User: The target is nicotinamidase.

Target sequence: MSETNKTHIVVDMLNDFISGTMACLNAENALSHSINYINTHPADKVVYVCDTHPVNHCSFTGYGGQWPAHCVVNTSGHEIHLSYYTRINDPNKRPHLNRIFHKGTSPIKEEYSGFQAVRSDGTPLSKILTKQVVVSGIATEYCILETVKDLVEAGHEVQVLLEGLGYVNQKDHRAAIEHMKSMGVKFI

Starting minibinder: MKTPTEEFLDFLAAVARMLEAGPASDDDYYEGMSVAEYNRKDVEFLARAAEAQFEQLLEQLARQ

Predicted structure:
Amino acid sequence: MSETNKTHIVVDMLNDFISGTMACLNAENALSHSINYINTHPADKVVYVCDTHPVNHCSFTGYGGQWPAHCVVNTSGHEIHLSYYTRINDPNKRPHLNRIFHKGTSPIKEEYSGFQAVRSDGTPLSKILTKQVVVSGIATEYCILETVKDLVEAGHEVQVLLEGLGYVNQKDHRAAIEHMKSMGVKFI
Amino acid sequence: MKTPTEEFLDFLAAVARMLEAGPASDDDYYEGMSVAEYNRKDVEFLARAAEAQFEQLLEQLARQ
């Protein structure tokens, strides 16, 4: 097993989830923690999963869903938080086209898991991951939980950055953490 | 404590350094896409990110 072969999956660290229409608890701490982890682990690969919705997505309250409109393609709310550009020391770890994977693009499908998120060339995230993965981002009880479930089912060795998690509800966040621990996920 | 304008200027400097560094390693290139084609698309991506951050700055300044 290679000690240098990890992929860090940064999930949904997007403006709408940090300060926008669906700002989550602990989002700013999670932002700082994930960036510090990236800067102190230069051997890791970094990829970004981005919730990416059409204007008429089924998850929006105007279309029968439970959430306010969020992460709409071509809006500032959809963009990765600017700190990932300004505070990551290695430019090759910052958001670049080849490291960004989009999910939630179909207007009729709720897609919390980033495991099948798709890069602009059509490549799914699941196809390019290393055996060992580190996960951070938003939200613990939704996209993080569902992504981690898929990673474990696919046979990955999964670590999660405990302080790198943002969440909607603290009780549900704690329950999701216990669920992931029961699956053998290590929190770091 | 940084002002919105200072933060935007930091962002522009970061993007400039990313453009200067060029694309990621060969492992990061798309199969079947030339380096020139990838670079053009990546520059377009970074330009859109800068445009979004600039619009946020303008909105912040307009509220003063």

Advisor: All structures and mutation effects here are inferred from computational predictions, and none is measured.

User: What does A14D do in the binder's first helix?

Advisor: Predicted binding is reduced. In the parent, the best design so far, Ala14 rests against the target's Tyr85. The mutant cannot be placed reliably on the target, but a charged aspartate may be costly to bury where a methyl group meets an aromatic ring.

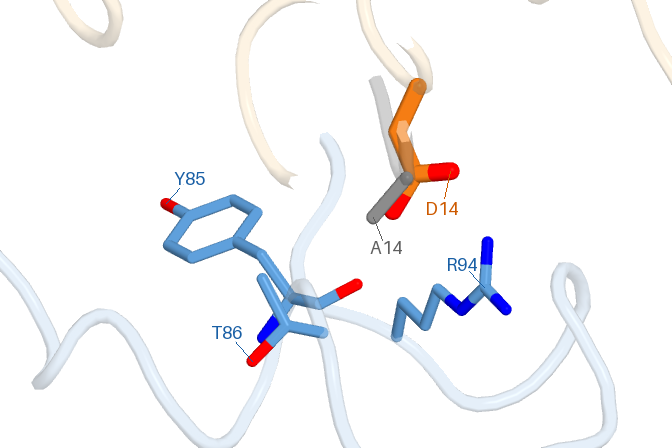
A14D near target Tyr85, Thr86 and Arg94, with the old side chain gray, the new one orange and target residues blue. Throughout, dashed lines are the polar contacts of just the one model drawn; the discussion ignores those that don't recur across predictions.

User: How about A14R with L46A in the second helix?

Advisor: This pair is predicted to be very harmful, and it leaves the binding position uncertain. Arginine may crowd the spot beside target Tyr85, while shortening binder Leu46, which only grazes target Tyr85 and Pro95, could loosen the binder's own packing. The two effects cannot be separated.

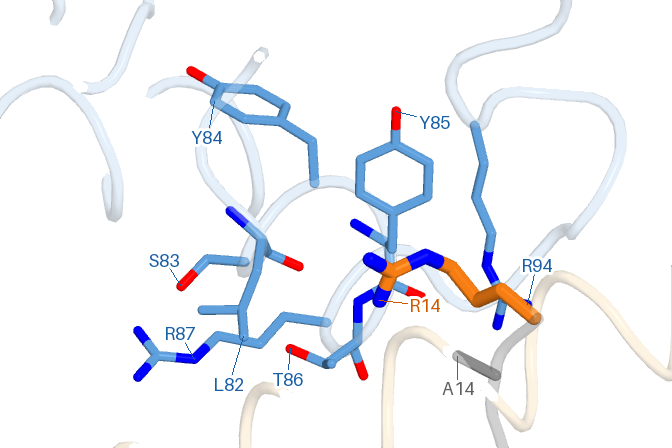
A14R overlaid on the parent's pose, near target Leu82, Tyr85, Thr86 and Arg94.

User: And D10L, in the first helix?

Advisor: It is expected to hurt. Binder Asp10 only brushes target Thr86, and the leucine design has no dependable pose, so the contacts don't explain the loss.

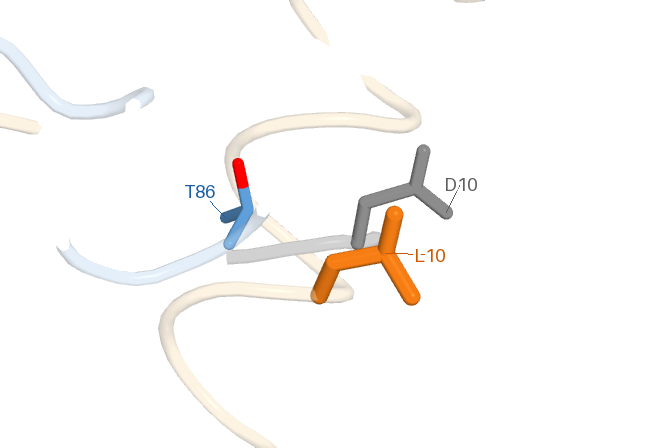
D10L beside target Thr86.

User: What happens with A24L and Q53M together?

Advisor: Predicted binding is greatly reduced. Ala24, in the binder's loop, makes no lasting target contact, whereas Gln53 in the second helix lies against target Leu82. Both mutations add hydrophobic surface, and methionine lacks glutamine's hydrogen-bonding amide. Without a reliable model of this complex, neither can be singled out.

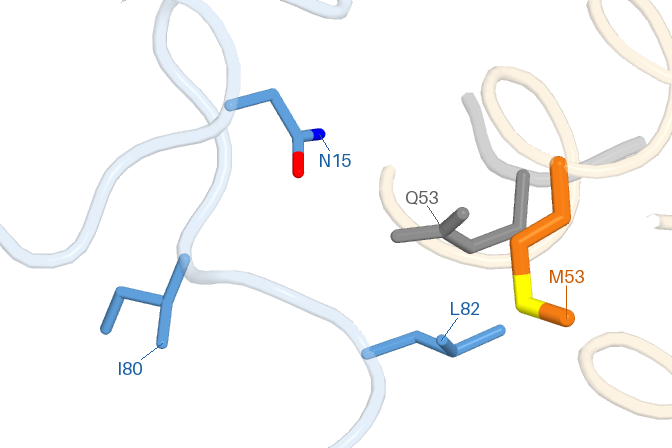
Q53M overlaid on the parent's pose, with target Asn15, Ile80 and Leu82.

User: What about A49M and A52Y, both in the second helix?

Advisor: They are expected to hurt badly. Binder Ala49 lightly touches target Glu79 and Tyr85, and Ala52 sits against target Ser76 and Glu79. Two bulky replacements might hold the helix away from this surface, though the design has no clear docking position to confirm that.

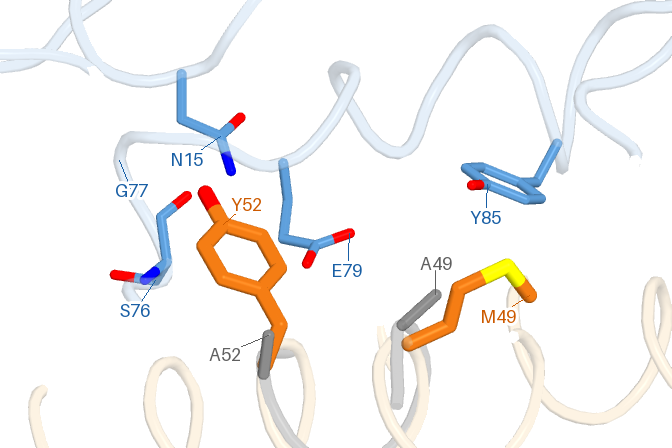
A52Y and A49M overlaid on the parent's pose, near target Ser76, Glu79 and Tyr85.

User: How does Y38L with F45E fare, in the same helix?

Advisor: Predicted binding is sharply reduced, with no trustworthy pose. In the parent, Tyr38 leans on target Leu97 and Asn98 and hydrogen bonds to the latter, while Phe45 nestles against target Pro95, His96 and Ile100. Leucine cannot supply that bond, and glutamate brings charge to a largely nonpolar patch. Either could account for the loss.

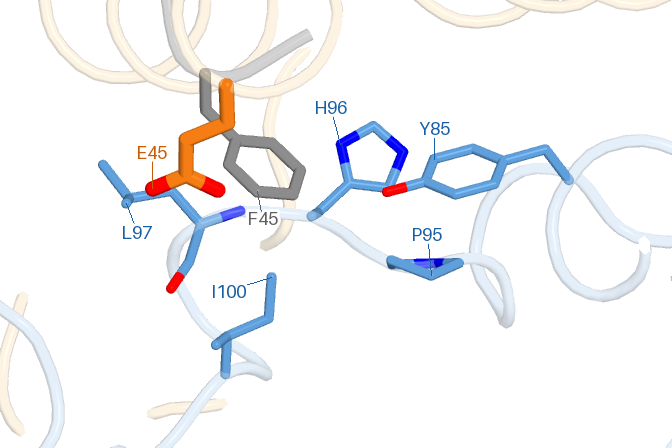
F45E overlaid on the parent's pose, among target Pro95, His96, Leu97 and Ile100.

User: What if D10L is combined with Q53Y?

Advisor: The combination is predicted to be very harmful, and where it would sit is unclear. It replaces the binder residues next to target Thr86 and Leu82. Because D10L alone costs less, tyrosine probably adds to the damage, perhaps because its rigid ring fits less easily than glutamine.

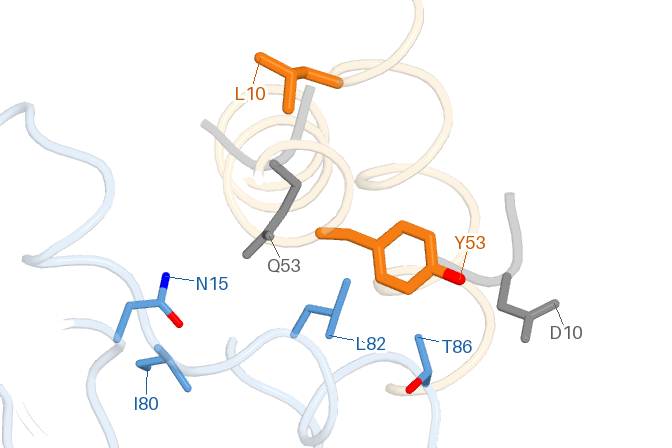
Q53Y and D10L overlaid on the parent's pose, with target Ile80, Leu82 and Thr86.

User: What do R17E and R48K do, one in each helix?

Advisor: Predicted binding is greatly improved, and this design becomes the parent. Neither original arginine holds a steady target contact. Glu17 now forms a salt bridge with target Arg94, while Lys48 still has no partner. The charge reversal is the likelier cause, since it turns possible repulsion into attraction, but it is not tested alone. Elsewhere, binder Ala21 gains contact with target Pro91, and binder Asp28 loses a hydrogen bond to target Asn98.

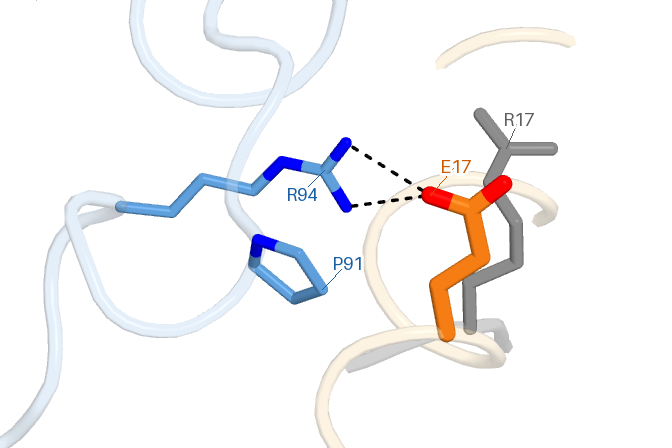
R17E with target Pro91 and Arg94.

User: On this new parent, what does D10E do?

Advisor: Predicted binding is essentially unchanged, so Asp10 stays. Aspartate rests against target Thr86 in this parent, and glutamate does likewise. Taken with D10L, this suggests that an acidic or polar character matters more here than exact length.

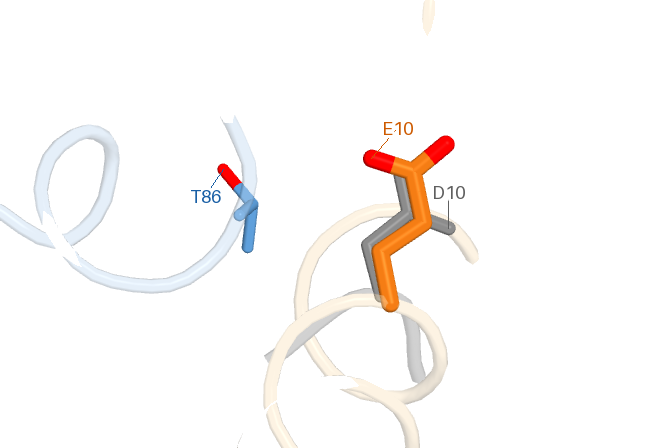
D10E beside target Thr86.

User: And M18F, in the first helix?

Advisor: It is expected to hurt a great deal. Binder Met18 fits among target Tyr85, Pro91, Arg94 and His96, but phenylalanine keeps only the His96 contact. Both side chains are hydrophobic, so shape is the likely issue: flexible methionine can follow an uneven surface that a flat ring cannot.

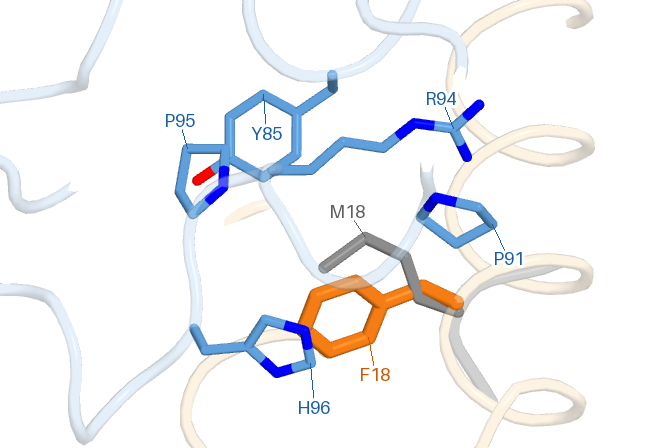
M18F among target Tyr85, Pro91, Arg94 and His96.

User: What does Y30E do in the loop?

Advisor: Predicted binding is strongly reduced. Binder Tyr30 lies against target Leu97, Asn98, Arg119 and Asp121, and hydrogen bonds to Ser120 and the backbone of Leu97. Glutamate reaches only Asp121, through packing and a backbone hydrogen bond. The loop probably loses an anchor, and the neighbouring negative charges may also repel.

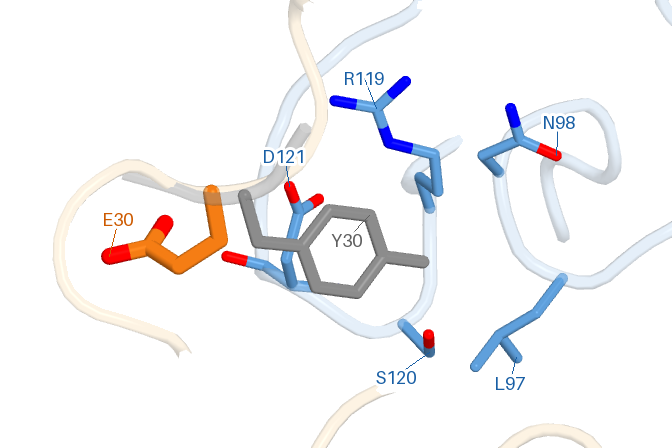
Y30E with target Leu97, Asn98, Arg119, Ser120 and Asp121.

User: How about Y30P with D42R in the second helix?

Advisor: Together they are predicted to be very harmful. Of Tyr30's target partners, proline retains only Asp121. Binder Asp42 touches target His96 and Leu97, hydrogen bonding to the histidine and the leucine's backbone, whereas arginine merely touches His96. Binder Ala21 also loses contact with target Pro91. Given Y30E, removing the tyrosine could be enough, so arginine's share is unknown.

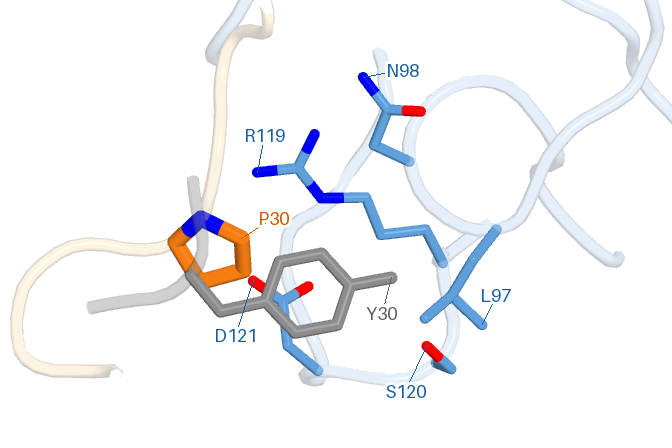
Y30P with target Leu97, Asn98, Arg119, Ser120 and Asp121.

User: What about S25E, in the loop?

Advisor: It is predicted to be harmless, but brings no clear gain and is not kept. Neither serine nor glutamate engages the target steadily, so the added charge probably stays in solvent. Binder Tyr30 picks up a hydrogen bond to target His96 without evident benefit.

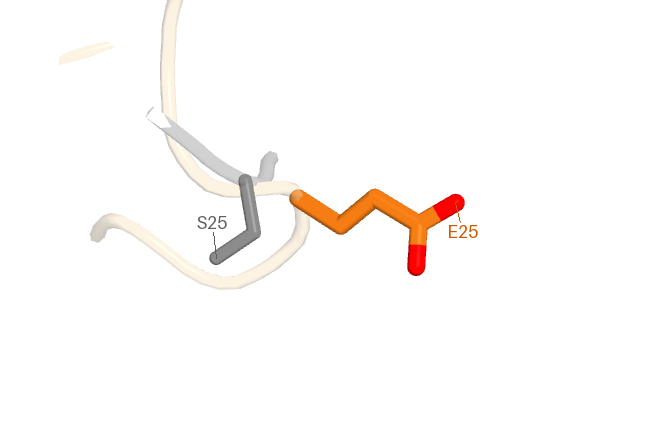
S25E, with the parent overlaid on the new pose and no target residue close enough to draw.

User: What comes of F11Q in the first helix with D28E in the loop?

Advisor: Predicted binding is much reduced, and the design has no well-defined placement. In the parent, Phe11 covers target Leu82 and Tyr85. Binder Asp28 forms a salt bridge with target Lys45, makes a backbone hydrogen bond with Asn98 and touches Ile128. Trading a hydrophobic ring for an amide is the more drastic change, but the longer acid could also disturb the loop.

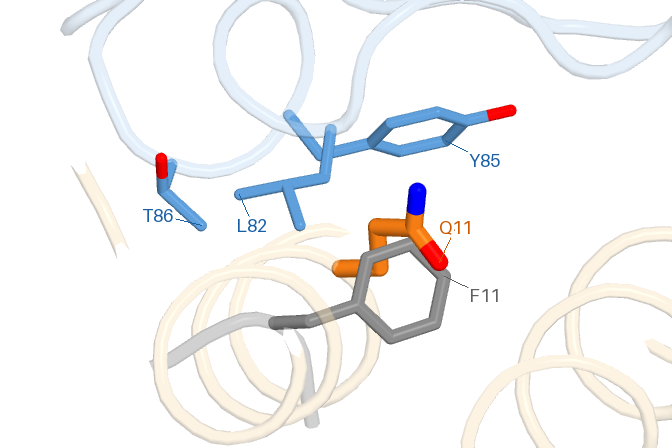
F11Q overlaid on the parent's pose, near target Leu82, Tyr85 and Thr86.

User: And A21K, in the first helix, with D42H?

Advisor: Predicted binding is about the same, and the parent stays. Lys21 touches target Pro91 as alanine does. His42 still contacts and hydrogen bonds to target His96, but lets go of Leu97. Elsewhere, binder Gln56 meets target Asn15 and binder Glu59 hydrogen bonds to target Ser76, while binder Ala14 loses its backbone bond with target Arg94 and binder Met18 parts from His96. These gains and losses may offset each other.

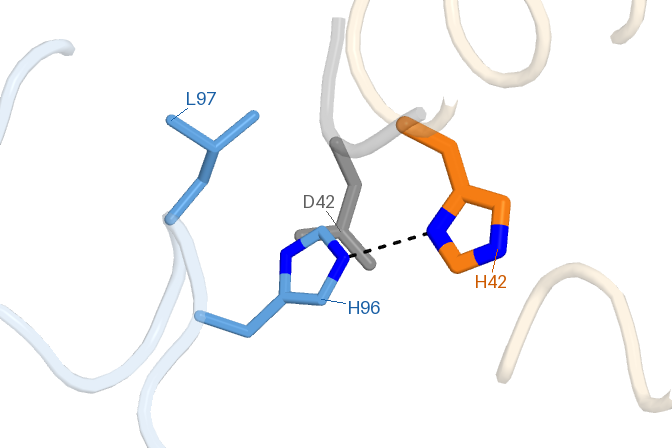
D42H with target His96 and Leu97.

User: What does A52N do in the second helix?

Advisor: It is predicted to be helpful and is carried forward. In the parent, Ala52 touches only target Glu79. Asparagine keeps that contact, adds a hydrogen bond to it and reaches target Thr75. Binder Lys48 also settles against target Asn74, while binder Ala21 leaves target Pro91. A compact amide seems to suit this polar patch, where the earlier tyrosine, paired with A49M, may be too large.

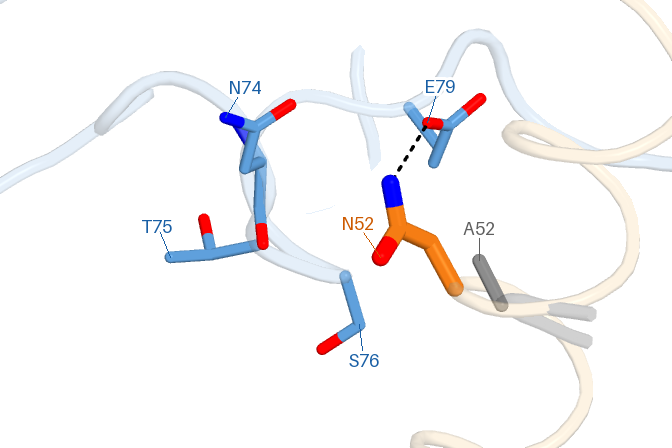
A52N with target Asn74, Thr75, Ser76 and Glu79.

User: Which design is best overall?

Advisor: The one carrying R17E, R48K and A52N. Its predicted binding is greatly improved over the start, and its interface is modelled with confidence.

Its sequence is: MKTPTEEFLDFLAAVAEMLEAGPASDDDYYEGMSVAEYNRKDVEFLAKAAENQFEQLLEQLARQ

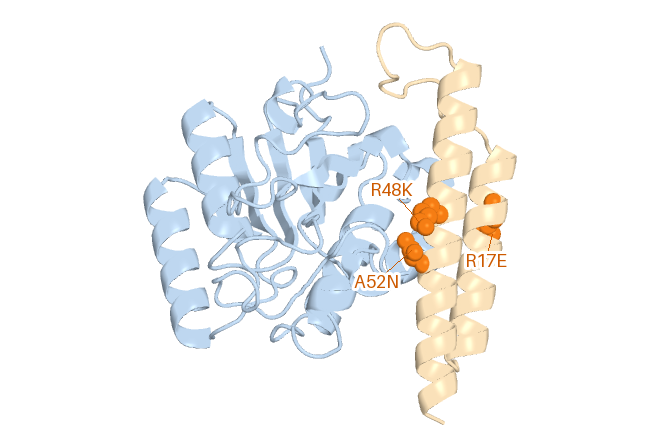
The whole final complex, with the target pale blue, the binder pale orange and side chains that differ from the start as orange spheres.

User: What does this target want from a binder?

Advisor: In the binder's first helix, the predictions favor a nonpolar face over target Leu82 and Tyr85, made of aromatic Phe11, small Ala14 and flexible Met18. Beside it, they favor an acid at position 17 facing target Arg94, and accept either acid at 10.

The target's stretch from His96 to Ile100 is held by binder Tyr30, Tyr38, Asp42 and Phe45, which combine aromatic packing with hydrogen bonds. Tyr30 has the clearest support, since the others change only in pairs, and histidine at 42 is tolerated alongside A21K. In the final model, binder Asp27 and Asp28 add salt bridges to target Arg99 and Arg119, respectively. Further along the second helix, the predictions favor a small hydrogen bond donor at 52 for target Glu79, next to binder Gln53, which bonds to the backbone of target Ile80.

Single mutations argue against leucine at binder position 10, aspartate at 14, phenylalanine at 18 and glutamate at 30. Less directly, the paired designs favor keeping the rings at 11, 38 and 45 and avoiding bulky replacements at 14, 49, 52 and 53.